# An antibody Fv against a fish CC chemokine

The starting design is an antibody Fv modelled against chemokine (C-C motif) ligand 33, duplicate 3 precursor, from Cypriniformes. Its heavy chain lies across a target loop and the adjoining helix, while its light chain meets a neighbouring strand.

Target sequence: MRASSVFLLLGLTVLMAWTSEAQPAIPEPCCFNFIDFPIPANKVVSAVRTVSRCAVKGIVVTTPRTQFCVKPDEDWIKPIMEKQQ

Starting design: VH: EVQLVQSGAEVKKPGESLKISCKGSGYTFIHQGIGWVRQMPGKGLEWMGIIYIEYSFIRYSPSFQGQVTISADKSITTAYLQWSSLKASDTAMYYCARHDQLDGLDYWGQGTLVTVSS VL: DIVMTQTPLSSPVTLGQPASISCRSSQSLLDSGGRNRLSWLQQRPGQPPRLLIYDASNRFSGVPDRFSGSGAGTDFTLKISRVEAEDVGVYYCMQLLKEPLTFGGGTKVEIK

The predicted pose of the binder on its target:
């Protein structure tokens, strides 16, 4: 109970041990590949800035079916980020 | 129901201009892109470009950059594909398709046949 | 540009028998959310294309369950479990990971 409740052992262990990109050791999405097209505002579930320790600043946009990495300087993302505040 | 209705077939001569249309209905027009796809006689599909209506954002395939103009009129929910000077090699079927960034090209127009001959 | 390669070029099939179409991309189609950004389109003779499969394996609305998609990364397959006369046409794969969007060269399914 103690070890399994402390970390990433909470039922995800069967998938995580073999796919490093699925569960990075530092659990934060850093963006490496950015989309070059906009996402309609009504499809955005959330938009969250990457943590400051990531090499490149990005915004992780979650939609109902997938996630995209977006550059923070895109004009279309700015109003969406304001609403997430 | 989602529909894309294109303008009718065109027969043109080299050097003439042309603007064909694609009217969308049954959905909120600005929330989706409209892409244009060329199919030359007996050939496969070629993506020409897209307009992202909500942001007035236009992207062209490098093969079509400078060859055509993509535009839209939000007030009548219509997208356009335009040539300033047609060539015989522009003879093809042209499709518009709604671009849902999640599903891809999910609904297609019926096509506009453009024939360019001397 | 991401190059999409389809095989076979032509797939003659006996009615009621399965058909299988392969699509390969020049680079992985996996997006940041773990989805493979590949679609399959069907173009029946004289008709516009229609969407069959999105995200490699999900059937679009109204598509019969005899159509299934599978694969990941760079290798993808469309299967028709039992070919019907209405399935005659050309099938295209298309990647949606990066613009310009690109298509495979097409696979003609026909009844022999």
């Amino acid at each position: 109970m103690r070890a399994s409740s402390v970390f990433l052992l909470l039922g995800l262990t069967v998938l995580m041990a073999w796919t490093s990109e699925a569960q990075p050791a530092i659990p934060e999405p850093c963006c490496f590949n950015f989309i070059d097209f906009p996402i309609p505002a009504n499809k955005v579930v959330s938009a969250v800035r990457t943590v400051s320790r990531c090499a490149v600043k990005g915004i992780v946009v979650t939609t109902p079916r997938t996630q995209f990495c977006v550059k923070p300087d895109e004009d279309w993302i700015k109003p969406i980020m304001e609403k997430q505040q | 129901e989602v529909q894309l209705v294109q303008s009718g077939a065109e027969v043109k001569k080299p050097g003439e201009s042309l603007k064909i249309s694609c009217k969308g209905s049954g959905y909120t027009f600005i929330h989706q892109g409209i892409g244009w796809v060329r199919q030359m006689p007996g050939k496969g599909l070629e993506w020409m470009g897209i307009i992202y209506i909500e942001y007035s954002f236009i992207r062209y395939s490098p093969s079509f950059q400078g060859q055509v103009t993509i535009s839209a009129d939000k007030s009548i929910t219509t997208a356009y594909l335009q040539w300033s000077s047609l060539k015989a090699s522009d003879t093809a079927m042209y499709y518009c398709a709604r671009h849902d960034q999640l599903d891809g090209l999910d609904y297609w127009g019926q096509g506009t046949l453009v024939t360019v001959s001397s | 540009d991401i190059v999409m390669t389809q095989t076979p070029l032509s797939s003659p099939v006996t009615l009621g028998q399965p058909a299988s179409i392969s699509c390969r991309s020049s680079q992985s189609l996996l997006d940041s959310g773990g989805r493979n950004r590949l679609s399959w389109l069907q173009q029946r003779p004289g008709q516009p294309p229609r969407l069959l499969i999105y995200d490699a394996s999900n059937r679009f609305s109204g598509v019969p369950d005899r159509f299934s998609g599978s694969g990941a990364g760079t290798d993808f397959t469309l299967k028709i479990s039992r070919v019907e006369a209405e399935d005659v046409g050309v099938y295209y794969c298309m990647q949606l990971l990066k613009e310009p969007l690109t298509f495979g060269g097409g696979t003609k399914v026909e009844i022999k």

Numbering is sequential along each chain. Heavy-chain Tyr52, Tyr55, Phe57 and Gln101 surround the target's nonpolar stretch from Phe37 to Pro40. Heavy-chain Asp100 and Asp103 pair with target Lys43 and Arg65, and light-chain CDR-L1 runs beside target Thr66 and Gln67.

All structures and outcomes here come from a prediction model, and real binding may differ. Each trial edits the best design so far, called the parent sequence, and is compared with it.

## Heavy-chain Gln101Val

This variant is predicted to bind better. Glutamine lies against target Phe37, Ile39 and Pro40 and hydrogen-bonds to the Pro38 backbone. Valine gives up that bond, keeps the nonpolar contacts and also touches target Lys43. A compact hydrocarbon side chain probably suits this greasy patch more than an amide does. The edit is carried forward.

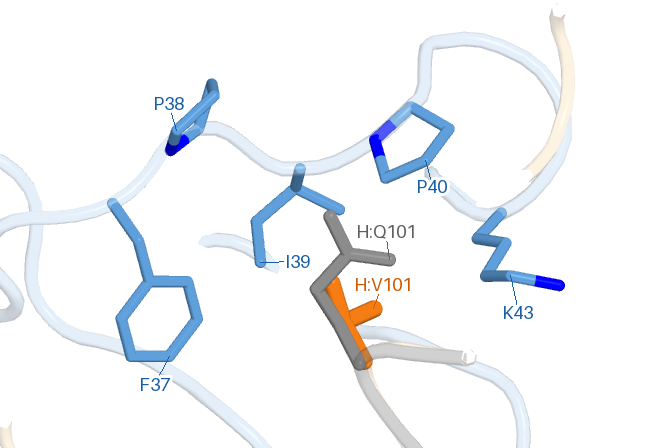
Heavy-chain Gln101Val, with the old side chain gray, the new one orange and target Phe37 to Pro40 and Lys43 blue. Only one of the repeated predictions is pictured each time, with dashes for its possible hydrogen bonds; some don't hold up in repeat predictions, and the text doesn't count them.

## Heavy-chain Tyr52Gln + Leu102Gly

Computed binding goes down sharply. In the parent sequence, Tyr52 rests on target Phe37 and Pro38, and Leu102 nestles among target Lys43, Thr63, Arg65 and Phe68. The variant cannot be placed reliably. Lost nonpolar surface is a likely cause, though the two edits cannot be separated.

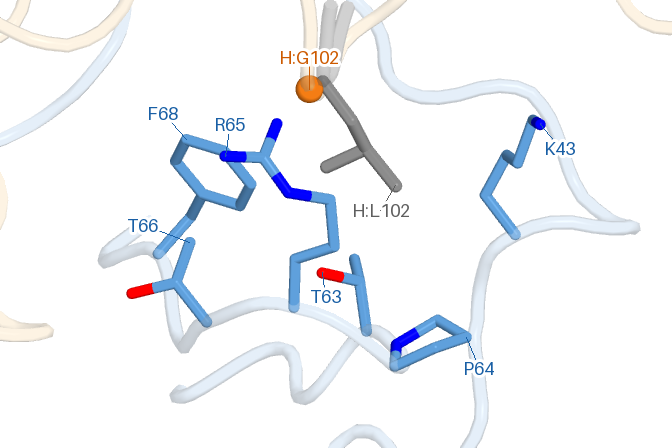
Heavy-chain Leu102Gly near target Lys43, Thr63, Arg65 and Phe68.

## Heavy-chain Val101Gln + light-chain Glu99Asn

The pair is predicted to bind worse. Asn99 replaces a like-charge approach to target Asp36 with hydrogen bonds, but heavy-chain Arg59 loses its salt bridge to that aspartate. Gln101 lacks valine's contacts with target Ile39 and Lys43. The first trial suggests that restoring glutamine is costly, leaving the asparagine's own effect unknown.

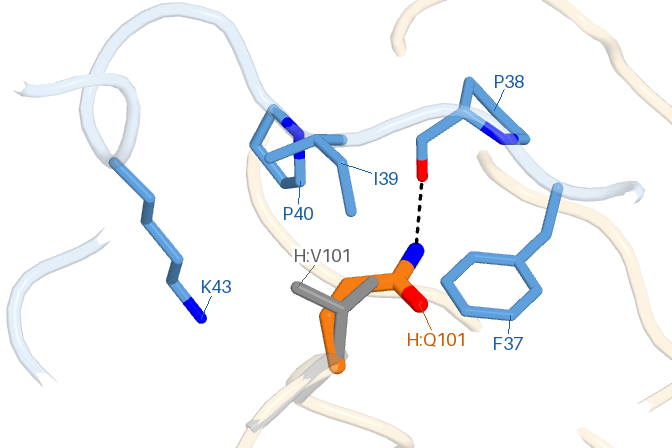
Heavy-chain Val101Gln beside target Phe37 to Pro40 and Lys43.

## Heavy-chain Asp100Lys + light-chain Asp55Arg

These charge reversals bring a large fall in computed binding. Asp100 forms a salt bridge with target Lys43 in the parent sequence, while Asp55 has no steady partner. The variant has no dependable pose, plausibly because it brings positive charges toward a surface already bearing Lys43 and Arg65.

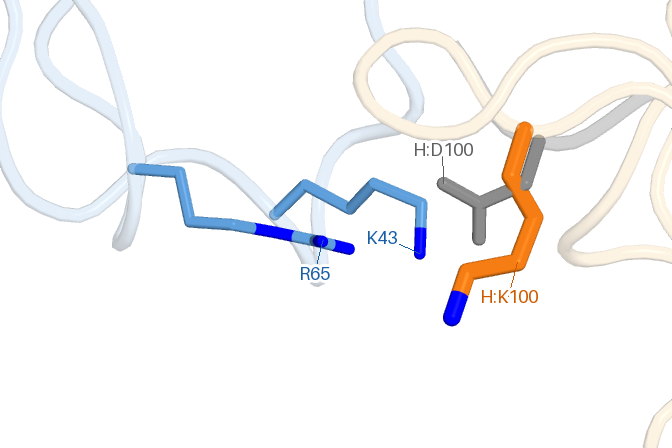
Heavy-chain Asp100Lys, laid onto the earlier design's pose, with target Lys43 and Arg65.

## Light-chain Gly33Asp

With aspartate here, the Fv is predicted to bind far worse. Glycine makes a backbone-to-backbone hydrogen bond with target Gln67, whereas the variant's placement is uncertain. Such close main-chain pairing may depend on glycine's small size or its wider range of backbone angles.

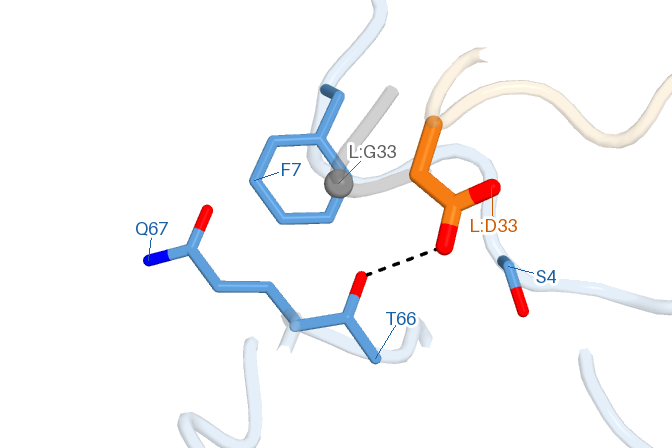
Light-chain Gly33Asp with target Thr66 and Gln67.

## Light-chain Gly33Asn

Computed binding again drops steeply, and no clear arrangement replaces glycine's pairing with target Gln67. Asparagine resembles aspartate but is neutral, so charge alone is unlikely to explain both losses.

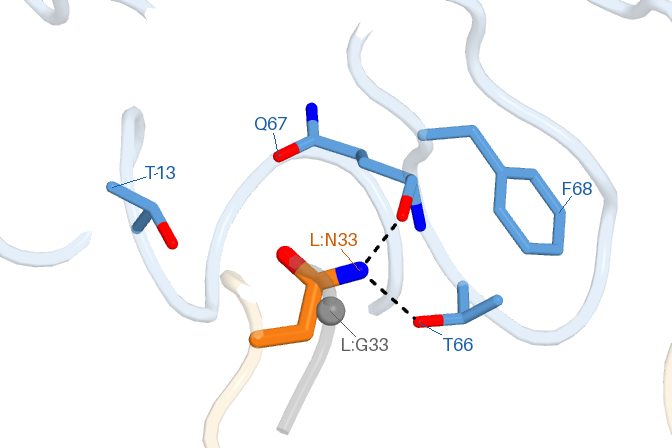
Light-chain Gly33Asn with target Thr66, Gln67 and Phe68.

## Heavy-chain Asp103Gln

This edit is predicted to make binding much worse. Aspartate forms a salt bridge with target Arg65, and with glutamine the complex is no longer well defined. An amide can hydrogen-bond but cannot balance arginine's charge, which suggests that the ion pair matters.

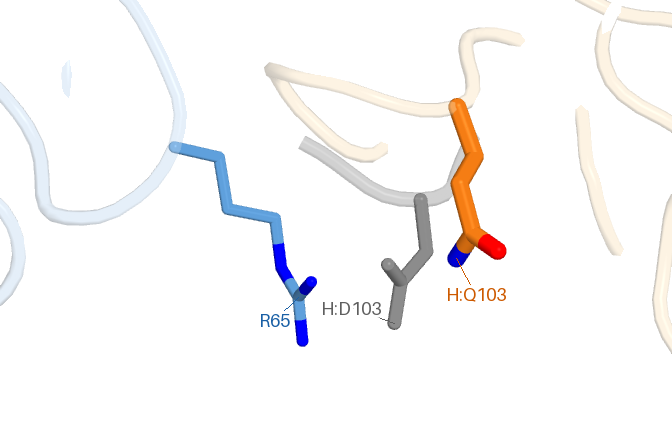
Heavy-chain Asp103Gln with target Arg65.

## Light-chain Ser32Phe

Computed binding goes up. Serine only grazes target Asn33, Gln67, Phe68 and Cys69, whereas phenylalanine settles against Pro29, Val60, Gln67 and Cys69. The ring seems to cover a largely nonpolar patch that serine is too small to fill. It joins heavy-chain Val101 in the parent sequence.

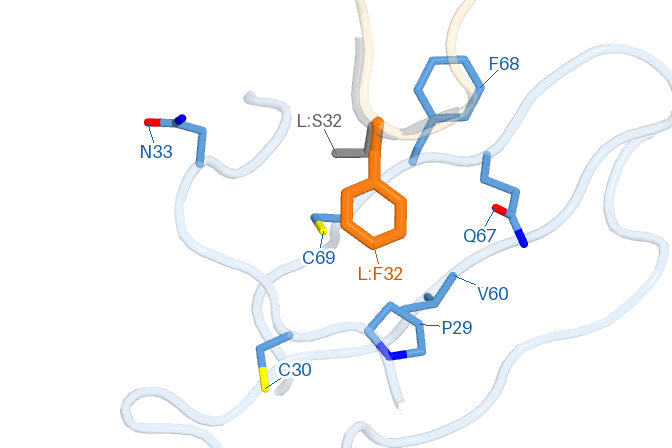
Light-chain Ser32Phe among target Pro29, Val60, Gln67 and Cys69.

## Heavy-chain Val101Thr + Asp103Gln

The combination is predicted to bind far worse. Threonine puts a hydroxyl where valine meets target Phe37, Ile39 and Pro40, and glutamine removes the charge facing target Arg65. No reliable pose emerges. Asp103Gln alone already gives a large loss, so this trial says little about threonine.

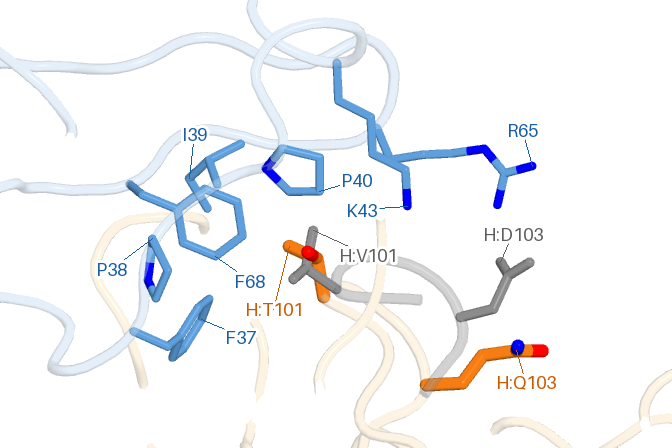
Heavy-chain Val101Thr + Asp103Gln with target Phe37 to Pro40, Lys43 and Arg65.

## Heavy-chain Gln32Asp

Computed binding is essentially unchanged. Glutamine only brushes target Lys43 in the parent sequence, while aspartate forms a salt bridge with it. That lysine already has heavy-chain Asp100 as a partner, and a second acid may gain only what it pays to shed water. The edit is not kept.

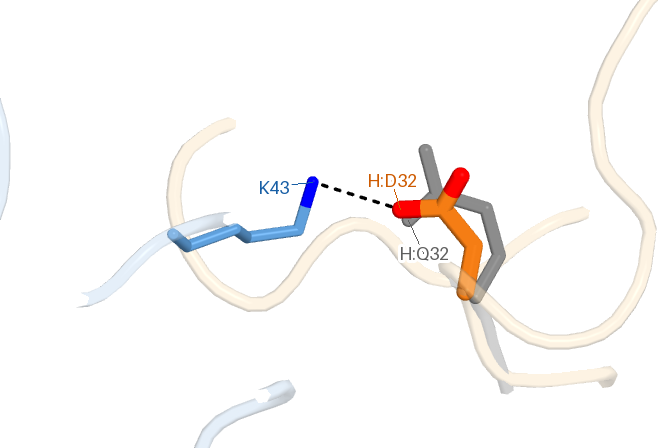
Heavy-chain Gln32Asp with target Lys43.

## Light-chain Gly33Ile

Isoleucine sends computed binding far down. Where glycine pairs with the target Gln67 backbone, the variant finds no convincing fit. A hydrophobic residue thus fares like the polar ones, again pointing to size or backbone shape.

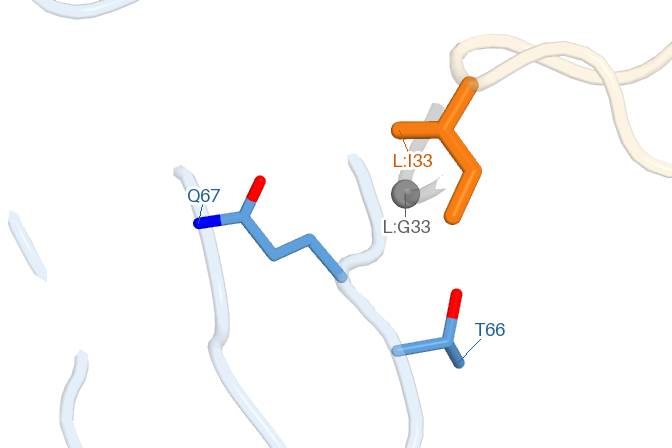
Light-chain Gly33Ile with target Thr66 and Gln67.

## Heavy-chain Leu102Pro + light-chain Tyr54Phe

This variant is predicted to bind worse. Proline retains target Arg65 and Phe68 and adds Thr66, but loses leucine's reach to Lys43 and Thr63. Either ring at light-chain position 54 leans on target Arg65. The contacts hint at proline as the cause, although neither edit is tested alone.

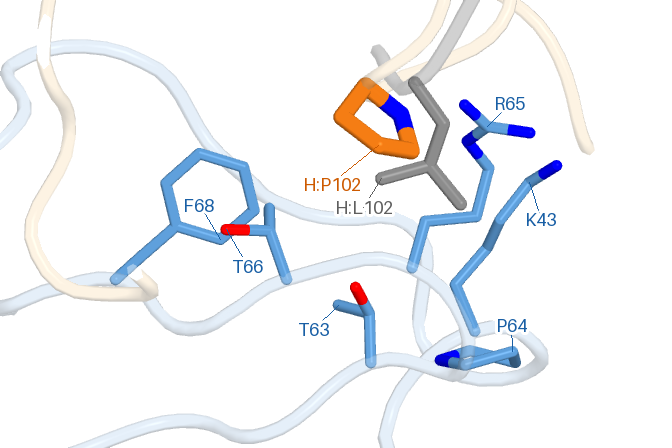
Heavy-chain Leu102Pro near target Lys43, Thr63 to Thr66 and Phe68.

## Heavy-chain His31Arg + light-chain Asp55Leu

A steep decline in computed binding follows. In the parent sequence, His31 hydrogen-bonds to target Asn42, and Asp55 lies at the edge of contact with target Arg65. The variant's contacts cannot be trusted. Both edits make the Fv more positive, which may be unwelcome at this site.

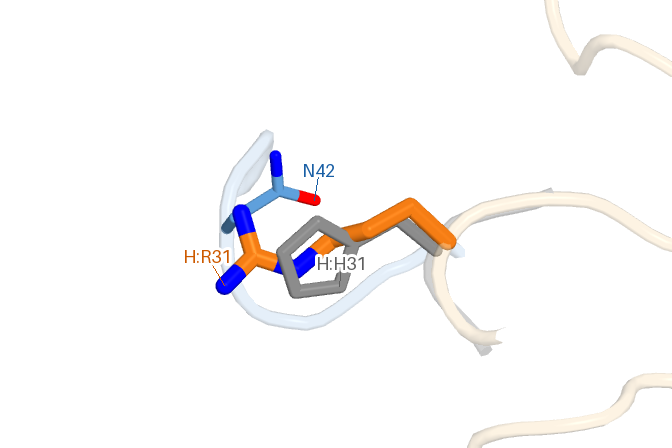
Heavy-chain His31Arg with target Asn42.

## Light-chain Gly33Glu + Arg35Ser

Computed binding goes down. Glutamate touches target Thr66 and Gln67 and bonds to the Gln67 backbone through its side chain, replacing glycine's main-chain bond. Serine loses arginine's bond to the target Arg65 backbone and scarcely reaches Thr66. Glutamate's substitute bond may be why this loss is milder than with the single Gly33 edits.

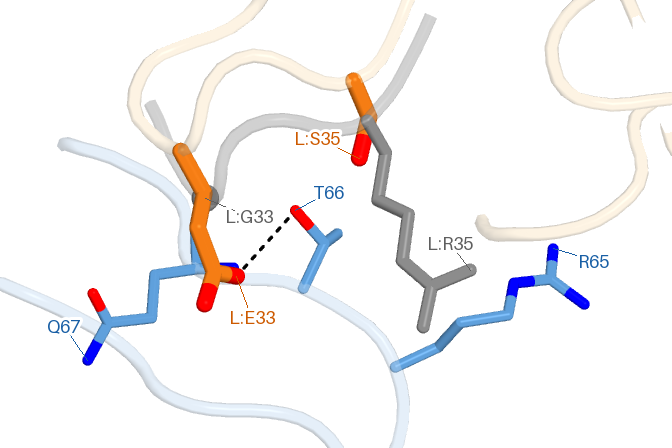
Light-chain Gly33Glu + Arg35Ser with target Arg65, Thr66 and Gln67.

## Heavy-chain Leu102Ile

The isomer is predicted to bind worse. Isoleucine keeps target Thr63 and Arg65 but loses Lys43 and Phe68, and heavy-chain Val101 also parts from Lys43. Branching closer to the backbone apparently fills this space less well, despite equal size.

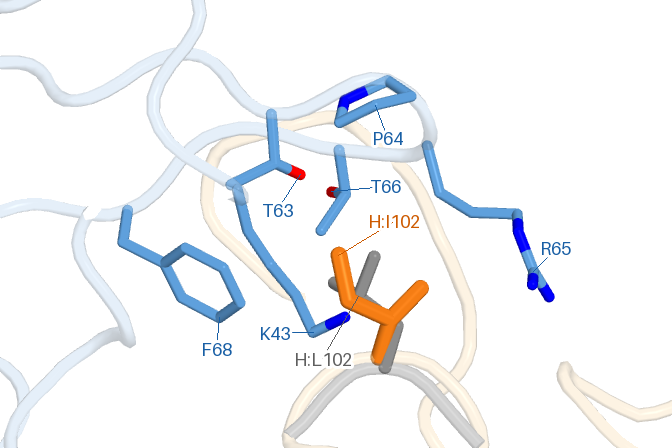
Heavy-chain Leu102Ile near target Lys43, Thr63, Arg65 and Phe68.

## Heavy-chain Tyr52His + light-chain Arg35Lys

Together these edits raise computed binding. Histidine stays on target Pro38 but leaves Phe37, and lysine stays on target Thr66 without arginine's bond to the Arg65 backbone. Meanwhile, light-chain Phe32 gains contact with target Phe68. Smaller side chains may let the interface settle, but the contacts do not clearly explain the gain. Both edits are carried forward.

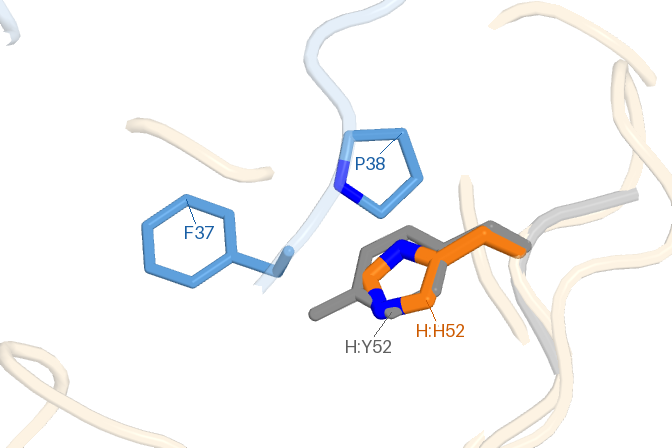
Heavy-chain Tyr52His with target Phe37 and Pro38.

## Light-chain Gly33Pro + Gly34Lys

The Fv is predicted to bind much worse. Proline, which has no backbone NH, touches target Gln67 without glycine's hydrogen bond. Position 34 goes from skimming target Thr66 to having no steady partner. Light-chain Asp31 loses its hold on Thr66 while light-chain Arg37 gains one, suggesting that the loop shifts.

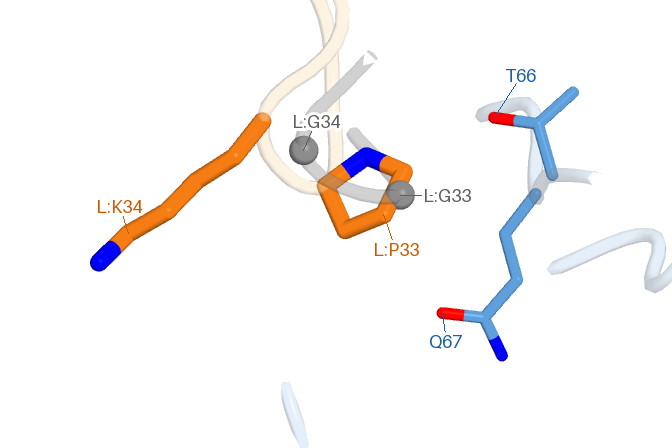
Light-chain Gly33Pro + Gly34Lys with target Thr66 and Gln67.

## The best design and what the target favors

The best variant carries heavy-chain Tyr52His + Gln101Val and light-chain Ser32Phe + Arg35Lys. It is predicted to bind far better than the start, with a confidently modelled interface.

Final design: VH: EVQLVQSGAEVKKPGESLKISCKGSGYTFIHQGIGWVRQMPGKGLEWMGIIHIEYSFIRYSPSFQGQVTISADKSITTAYLQWSSLKASDTAMYYCARHDVLDGLDYWGQGTLVTVSS VL: DIVMTQTPLSSPVTLGQPASISCRSSQSLLDFGGKNRLSWLQQRPGQPPRLLIYDASNRFSGVPDRFSGSGAGTDFTLKISRVEAEDVGVYYCMQLLKEPLTFGGGTKVEIK

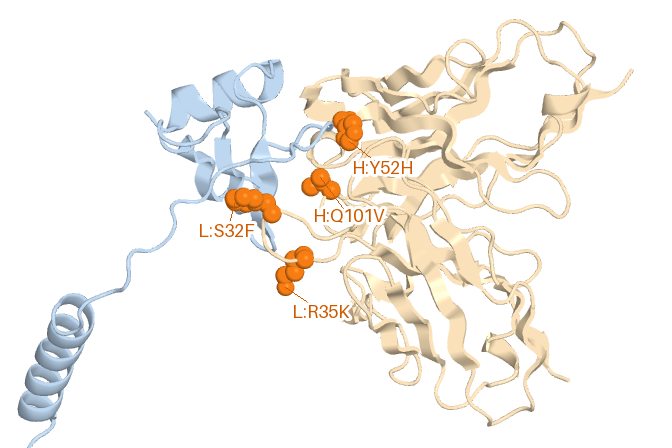
The final complex, with the target pale blue, the binder pale orange and side chains that differ from the start as orange spheres.

The predictions favor well-fitted nonpolar side chains at three places: heavy-chain Val101 against target Phe37, Ile39 and Pro40, heavy-chain Leu102 reaching target Lys43 and Phe68, and light-chain Phe32 over target Pro29, Val60 and Cys69. They also favor acids at heavy-chain 100 and 103, facing target Lys43 and Arg65, and glycine at light-chain 33 for backbone pairing with target Gln67. Heavy-chain His52 and light-chain Lys35 are supported only as a pair.

A second acid near target Lys43 brings no clear computed benefit. The predictions argue against replacing light-chain Gly33, shortening or reshaping heavy-chain Leu102, neutralizing heavy-chain Asp103, or adding positive charge opposite the target's lysine and arginine.